The target was a DUF2283 domain-containing protein from Streptomyces, possibly just one domain of it, and the binder was a 126-residue nanobody. All structures and outcomes here were computed, and no affinity was measured.

Target sequence: MPQYVVTYDTGESQRIDAARVDYGPEDCVFTFYGEDGKGVAWVSISETRSVVLASALNSARATQVIR

Starting nanobody: QVQLQESGGGLVQAGGSLRLSCAASGGTISNYAMAWFRQAPGKAREFAAGIVGRLGITDYEDSVKGRFTISRDNAKNTMYLQMNSLKPEDTAVYYCAAVRLGRMINLRSEDSYNYWGKGTQVTVSS

Computed backbone of the complex, before any changes:
């Protein structure tokens, strides 16, 4: 199951295992879903700086090191 | 501080319908994640339905999906639970719950919620 890193406007981060995340700007909510399609977490967009796959962070850092 | 007051419970025949209301004061409900939980006699309190976000993203327990509809009226600062096709196993005390949405929460977990109503009894006879 993919892992996401949620970084808040405070700079603090939390990790969550979820199958996917939906971006809902009209509701101002990110919704995380498990493999069964049920919601597992909800977080305010307005208080969140970023939501990224942990694997994308590792890949981006590896690319930077090669340079 | 948010205060929550449930209403609309009662006795209804199987197959019937009820609409529960949860009136909120002390906060604007569109800024809150809100849910209905229910507790049948001798059982743990369980999630039934939740709503979050400004337009209302909803989530339902499988046993009520298709029969229950959670909604809210932001102008009245009130959340509703429309319960259709009621069954005897829906008999429970129904509680509304709320928490301000900010950091990550699980709508389905009662531990996520800071504010609770006193509950309203729903009894479904066969």
């Amino acid at each position: 199951m993919p892992q996401y890193v949620v970084t808040y406007d405070t700079g603090e981060s939390q990790r969550i295992d979820a199958a996917r995340v939906d971006y809902g700007p009209e509701d101002c909510v990110f919704t995380f879903y498990g493999e069964d399609g049920k919601g597992v977490a909800w977080v305010s967009i307005s208080e969140t700086r970023s939501v990224v796959l942990a694997s994308a962070l590792n890949s981006a850092r590896a690319t930077q090191v090669i340079r | 501080q948010v205060q929550l007051q449930e209403s609309g419970g009662g006795l209804v025949q199987a197959g019937g319908s009820l609409r529960l209301s949860c009136a909120a004061s002390g906060g604007t409900i569109s800024n809150y994640a809100m849910a209905w939980f229910r507790q049948a006699p001798g059982k743990a309190r369980e999630f039934a339905a939740g709503i979050v976000g400004r337009l209302g993203i909803t989530d339902y327990e499988d046993s009520v999906k298709g029969r229950f509809t959670i909604s809210r009226d932001n102008a009245k600062n009130t959340m509703y639970l429309q319960m259709n096709s009621l069954k005897p196993e829906d008999t429970a005390v129904y509680y509304c719950a709320a928490v301000r949405l900010g950091r990550m929460i699980n709508l389905r977990s009662e531990d996520s919620y800071n504010y609770w109503g006193k509950g309203t009894q729903v009894t479904v006879s066969s």

Residues are numbered sequentially along each chain. The site on the target consisted mostly of strands, including V6, Y8, E12, Q14, I16, V29 and the run from V40 to S44, bordered by loops and the helical residue E47. The starting nanobody met target D27 and its neighbors with CDR2, and laid CDR3 along the strand bearing target W42. Each round made substitutions in the working design, the best so far, and was judged against it.

Round 1 tried L55Y+I105W, which was predicted to be strongly deleterious. In CDR2, L55 had rested against target E26 and D27. In CDR3, I105 had leaned on target W42 and hydrogen-bonded with it backbone to backbone, as paired strands do. The variant could not be placed reliably. Larger aromatic side chains may have crowded these contacts, though either could have been responsible.

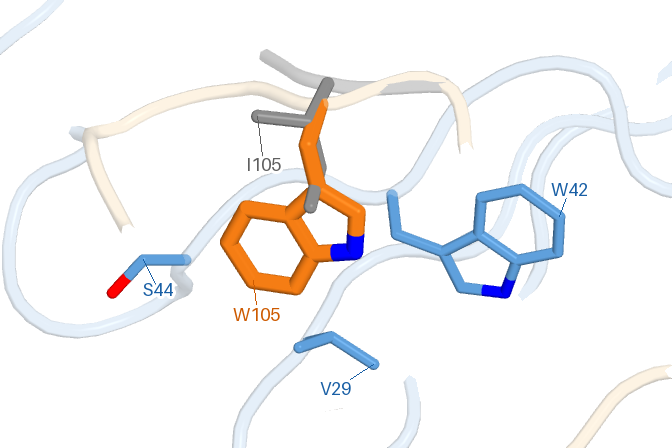
I105W near target V29, W42 and S44, with the old side chain gray, the new one orange and target residues blue. These views use one predicted model apiece and draw its polar contacts as dashes; the text counts only contacts that most of the models share.

In round 2, G56R+R103T+L107K was predicted to be very harmful, and no dependable binding mode emerged. G56 in CDR2 had made a backbone hydrogen bond to target D27. In CDR3, R103 had lain against target Y8 and formed a salt bridge with E12, while L107 had touched target W42. Threonine lacks arginine's reach and charge, and lysine put a charge in place of a nonpolar contact, both plausible costs.

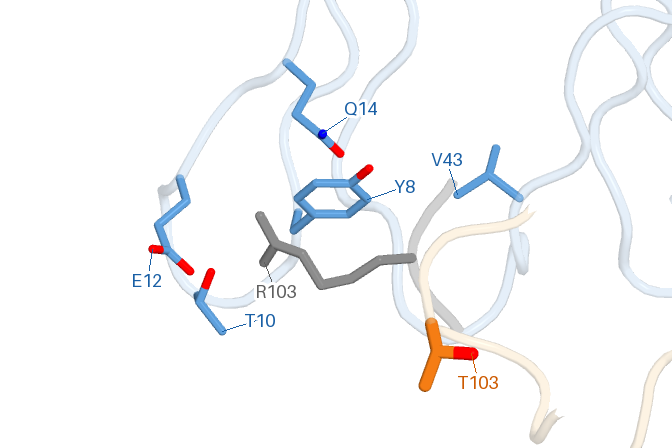
R103T overlaid on the earlier design's pose, with target Y8, T10 and E12.

Round 3 brought R54N+I57N+M104W, also predicted to be highly deleterious. In CDR2, R54 had hydrogen-bonded to target D27 through its backbone, and I57 had touched D27 and V29. M104 in CDR3 had nestled among target V6, I16 and A41. The new complex was too uncertain to interpret, but rigid tryptophan may have fitted poorly where flexible methionine could bend.

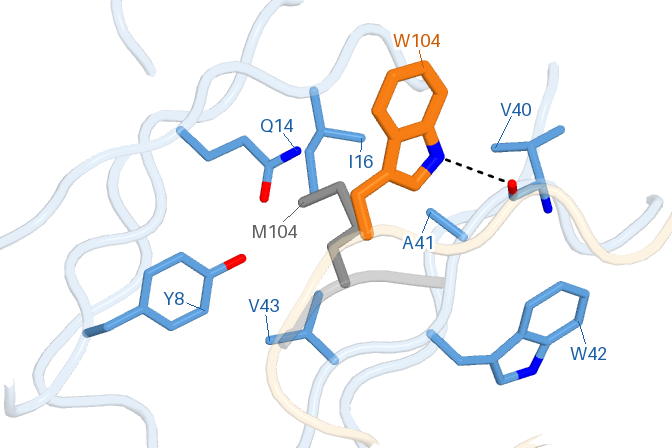
M104W with target Y8, Q14, I16, A41 and V43.

For round 4, G53D+I57M, the prediction was again strongly harmful, with no trustworthy placement. Both CDR2 positions lay near target D27 and V29, which G53 had only grazed and I57 had contacted more fully. An aspartate near D27 might have been repelled, and giving up glycine can strain a loop, but the methionine's share could not be separated.

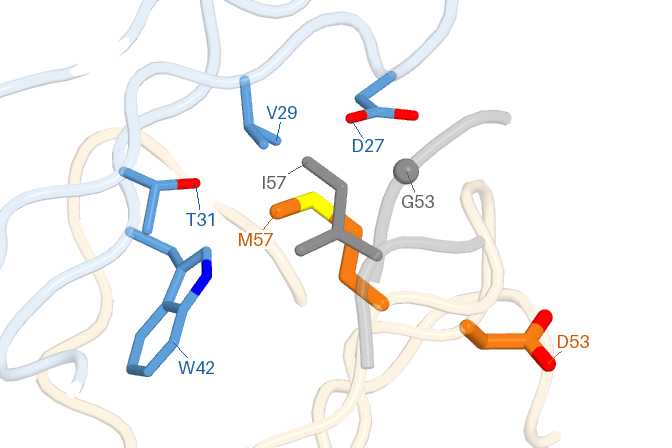
I57M and G53D with target D27, V29, T31 and W42.

R54Y+G102S+L107R, in round 5, was predicted to be severely deleterious. G102 in CDR3 had shared a backbone hydrogen bond with target S44, while R54 had held target D27 and L107 had met W42. The variant's position was unresolved. Serine may have disturbed a backbone shape that glycine allowed, and position 107 had again traded a hydrophobic side chain for a charged one.

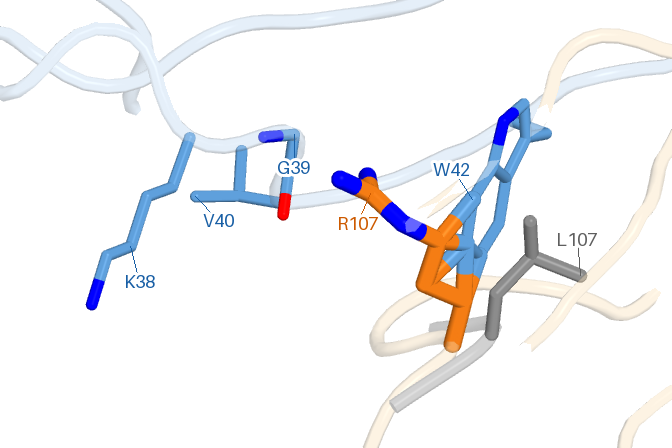
L107R with target K38, G39, V40 and W42.

Round 6 tested I57L+N106R, which was predicted to be beneficial. L57 kept isoleucine's contact with target D27 but not with V29. In CDR3, R106 only brushed target I16, V40 and A41, much as the asparagine had brushed V40 and W42. Elsewhere, binder M104 gained a contact with target Q14, while the nanobody lost a hydrogen bond from R54 to D27 and the contacts of D59 with W42 and L101 with V43. These changes did not clearly explain the gain. Both substitutions entered the working design.

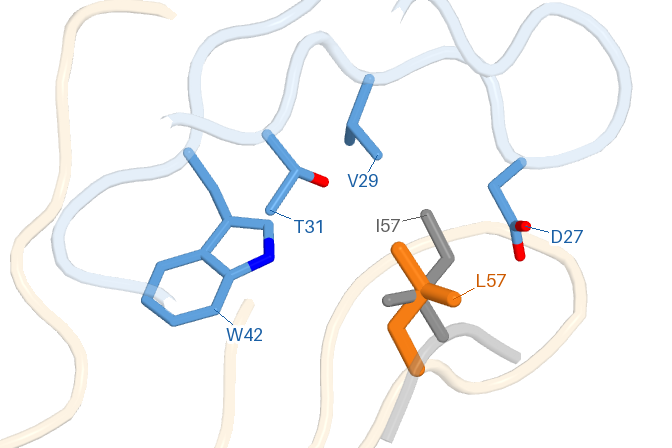
I57L with target D27, V29, T31 and W42.

In round 7 came V52P+R54S+R103E, predicted to be very harmful. V52 in CDR2 had touched target W42, R54 had bonded to the backbone of target D27, and R103 had paired with target E12. No credible complex was obtained. Reversing the charge at 103 would be expected to turn attraction into repulsion, although proline's constraint on the backbone may also have mattered.

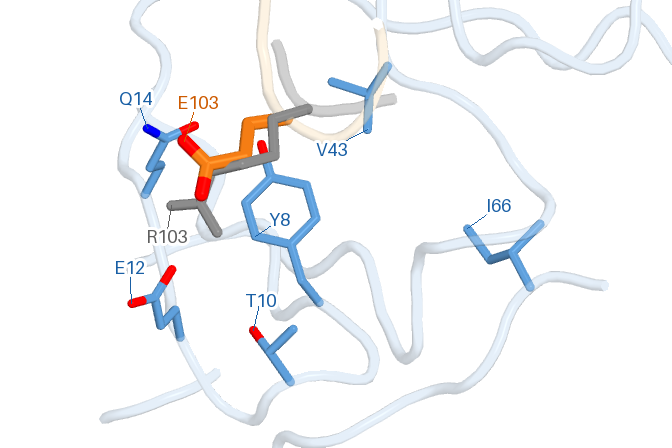
R103E with target Y8, T10, E12 and Q14.

Round 8, G53T+G56S+L107S, was predicted to be strongly deleterious and left the binding mode uncertain. It replaced both CDR2 glycines beside target D27, including the hydrogen-bonding G56, and shortened the CDR3 side chain that had reached target W42. A stiffer loop, reduced nonpolar contact or both could have accounted for the result.

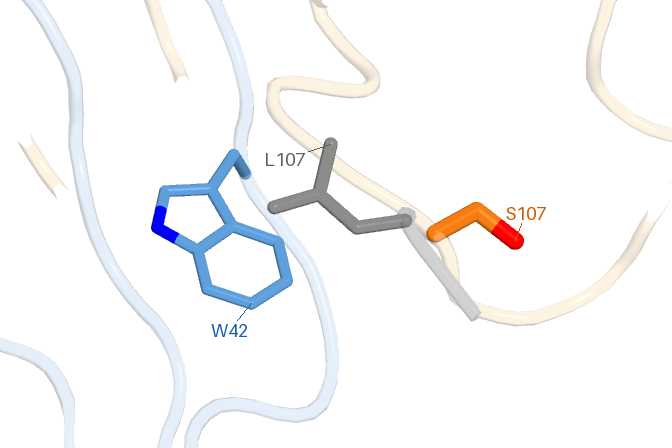
L107S overlaid on the earlier design's pose, with target W42.

R54G+L55G+L57T followed in round 9 and was predicted to be highly harmful. All three new CDR2 residues made backbone hydrogen bonds to target D27, and T57 added another hydrogen bond to it and touched W42. However, the old side chains' packing against target E26 and D27 disappeared, as did binder L101's contact with target S44. The hydrogen bonds apparently did not compensate for a smaller contact surface and a more flexible loop.

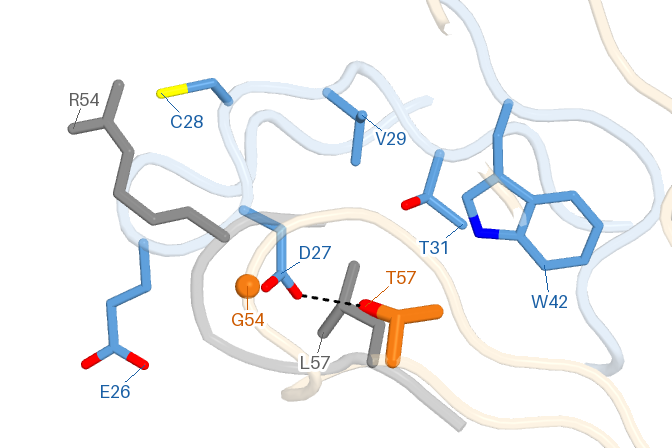
L57T and R54G with target E26, D27, V29 and W42.

Round 10 combined V52L+L101Y+L107I and was predicted to be deleterious. L52 reached target V29 as well as W42. In CDR3, Y101 kept leucine's contact with target V29 but exchanged S44 for a hydrogen bond to the backbone of C28. I107 spread along target G39 to W42, bonding to the backbone of V40, and binder E61 gained a salt bridge with target K38. Meanwhile, R54 and L55 lost their backbone bonds to target D27. That loss may have outweighed the additions, but the contacts did not settle the matter.

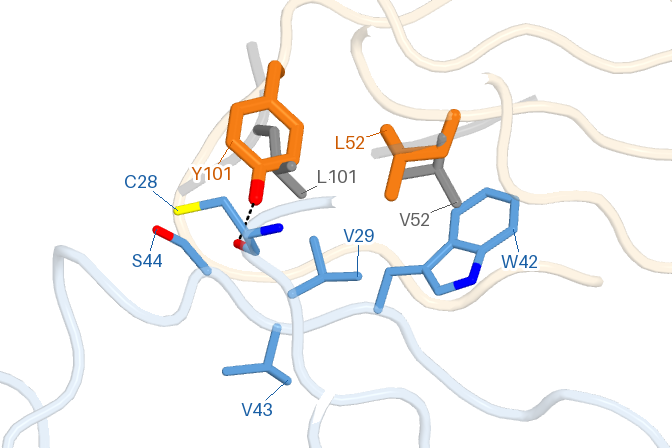
L101Y and V52L with target C28, V29, W42 and S44.

The round 11 set, V52I+L57R+R100Y, was predicted to be harmful. I52 still touched target W42. R57 went beyond leucine's simple contact with target D27, forming salt bridges with D22 and D27 and hydrogen bonds with T31 and Y33. In CDR3, though, Y100 scarcely reached target E47, arginine's former salt-bridge partner. Binder G56 also lost its bond to D27, and L101 left target V29 and S44. The new polar network seemingly fell short of repaying these losses.

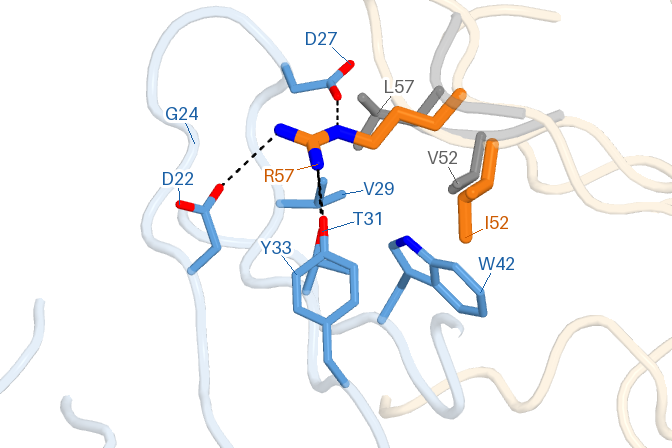
L57R and V52I with target D22, D27, T31, Y33 and W42.

With round 12 came V52E+L101N+L107F, predicted to be helpful. V52 had touched target W42, and L101 had touched V29 and S44, yet neither replacement made a consistent contact. F107 stayed against W42, whose broad ring suits an aromatic partner.

The nanobody also settled into a different position. R54 left target D27 for a salt bridge with E47, L55 moved from target E26 to S44, and L57 now lay against target V29 and W42. The gain may have come from this rearrangement, from phenylalanine or from both. All three substitutions joined the working design.

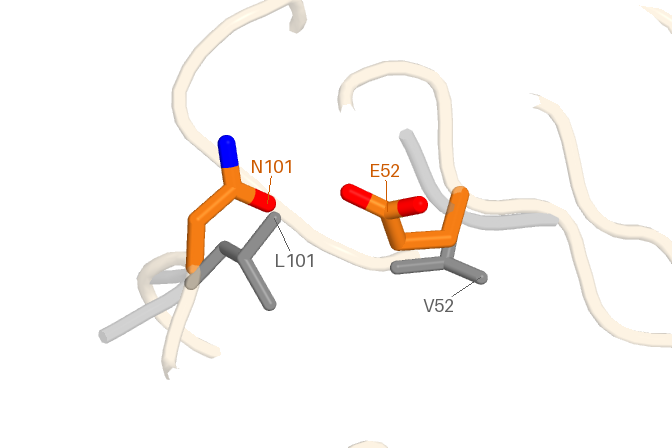
L101N and V52E, with the old binder overlaid on the new pose and no target residue near enough to draw.

Round 13 introduced L55I+L57S+I105Y, predicted to be severely deleterious, and the variant found no reliable position. L55 had touched target S44, L57 had covered V29 and W42, and I105 had paired with the W42 backbone. Serine would offer little to that hydrophobic patch, while tyrosine, like tryptophan earlier, may have been a poor shape for position 105.

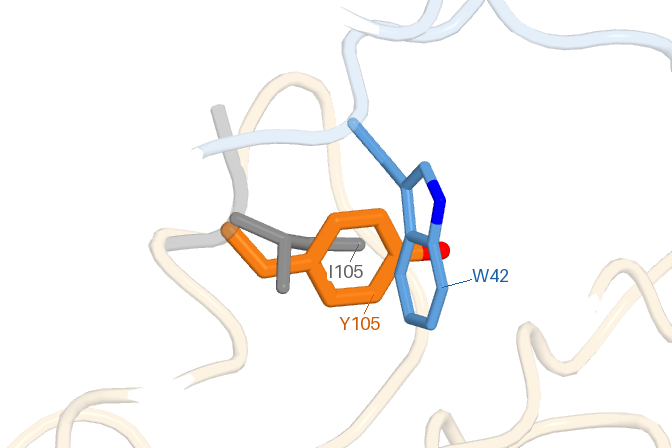
I105Y with target W42.

In round 14, L57M+M104I+R108W was predicted to be very harmful. L57 had contacted target V29 and W42, and M104 had sat among V6, Q14, I16, A41 and V43. R108 in CDR3 had been pressed against target K38, a like charge. Removing that repulsion sounded attractive, but the resulting complex was too uncertain to show any benefit. Shorter, branched isoleucine may have failed to fill methionine's place.

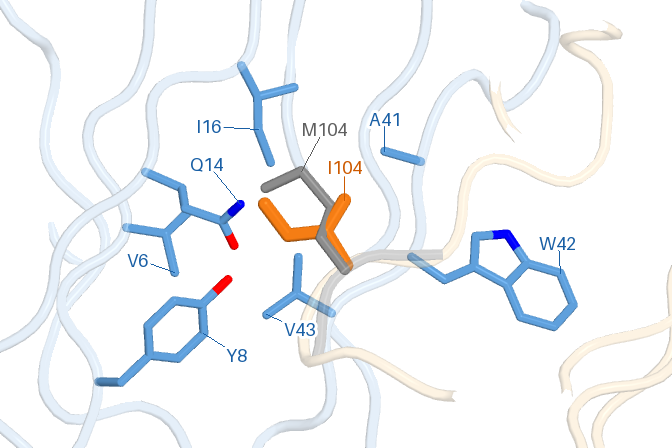
M104I with target V6, Q14, I16, A41 and V43.

R103F+I105V+F107H made up round 15 and was predicted to be strongly harmful, with no convincing binding mode. By now R103 lay against target Y8, formed salt bridges with D9 and E12, and hydrogen-bonded to T10. Phenylalanine could supply none of those polar interactions. Smaller valine and more polar histidine may also have weakened the contacts that I105 and F107 had made with target W42.

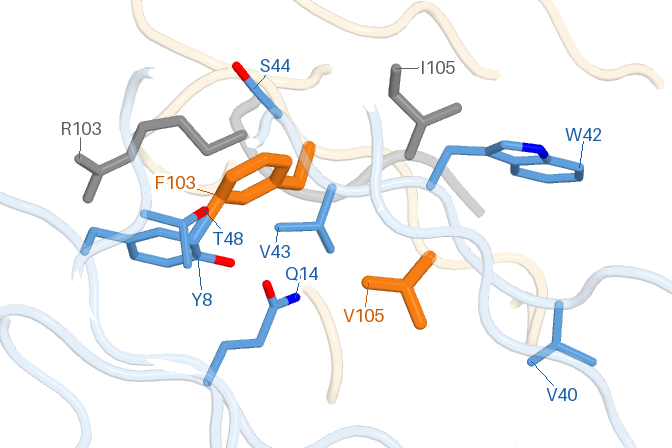
R103F and I105V with target Y8, Q14, W42, V43 and S44.

Round 16 tested L55G+M104F+F107T, predicted to be highly deleterious. It removed the side chain touching target S44, put a rigid ring where M104 had fitted among target V6, I16 and their neighbors, and took the aromatic partner away from W42. With no dependable structure for the variant, any of these could have been the cause.

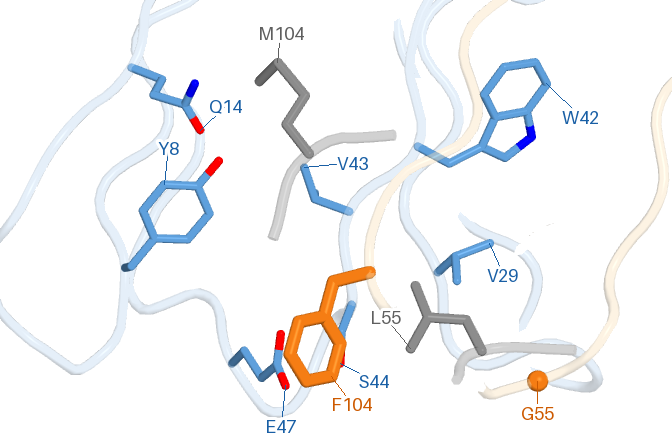
M104F and L55G overlaid on the earlier design's pose, with target Y8, Q14, V43 and S44.

For round 17, L55Y+R103Y was predicted to be severely harmful. Y55 retained leucine's contact with target S44 and added a hydrogen bond to E47. Y103 still lay against target Y8 and also touched E47, but arginine's salt bridges to D9 and E12 and its hydrogen bond to T10 were gone. This suggested that contact with Y8 was not enough without the charge, although a cost from Y55 could not be excluded.

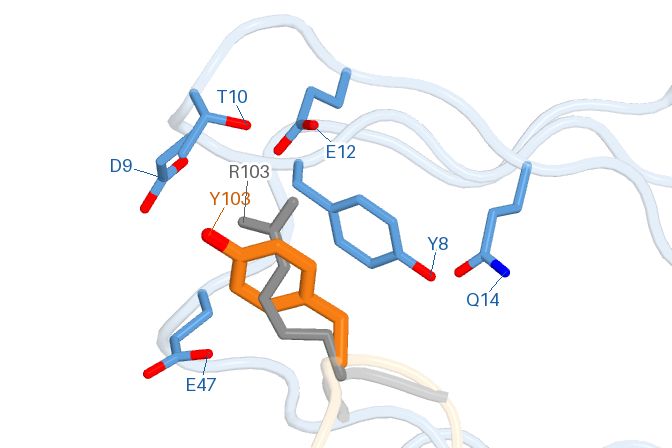
R103Y with target Y8, D9, T10, E12 and E47.

In round 18, R103H+I105V+F107R was predicted to be strongly deleterious, and the nanobody could not be positioned with any certainty. Histidine, shorter and mostly uncharged, was unlikely to reproduce arginine's links to target D9, T10 and E12. The other substitutions altered I105 and F107, both of which had rested on target W42.

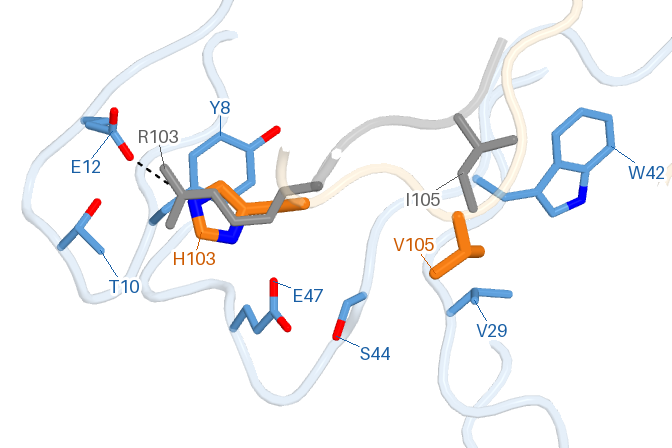
R103H and I105V with target Y8, T10, E12 and W42.

The best design overall was the one from round 12, carrying V52E+I57L+L101N+N106R+L107F. It was predicted to be far better than the starting nanobody, and its interface was modelled with confidence.

Final nanobody: QVQLQESGGGLVQAGGSLRLSCAASGGTISNYAMAWFRQAPGKAREFAAGIEGRLGLTDYEDSVKGRFTISRDNAKNTMYLQMNSLKPEDTAVYYCAAVRNGRMIRFRSEDSYNYWGKGTQVTVSS

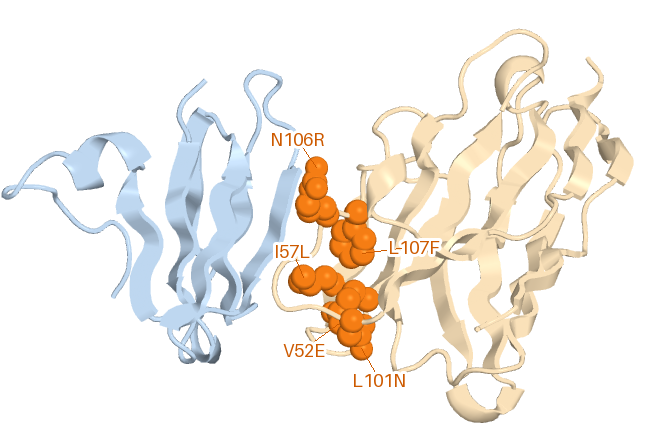
The final complex, with the target pale blue, the binder pale orange and side chains that differ from the start as orange spheres.

For this target, the predictions favored an interface centered on CDR3. Binder R103 supplied a long, positive side chain for target Y8, D9, T10 and E12. M104 supplied a flexible, nonpolar one for target V6, Q14, I16, A41 and V43, and I105 paired with the backbone of target W42 while resting against that residue. Every variant that replaced any of these three fared much worse, though substitutions always came in groups, so no individual effect was isolated.

Around that core, the favored design surrounded target W42 with hydrophobic F107 and L57, joined by D59, and set L55 against target S44. Salt bridges ran from binder R54 to target E47 and from framework E61 to target K38. Polar or uncontacting residues were tolerated at 52 and 101.

The predictions argued against losing the charge at 103, putting rings or branching at 104, resizing 105, placing polar or charged residues at 57 or 107, and replacing the glycines at 53, 56 and 102. Additional hydrogen bonds and salt bridges did not reliably improve the predicted binding when existing contacts were lost along the way.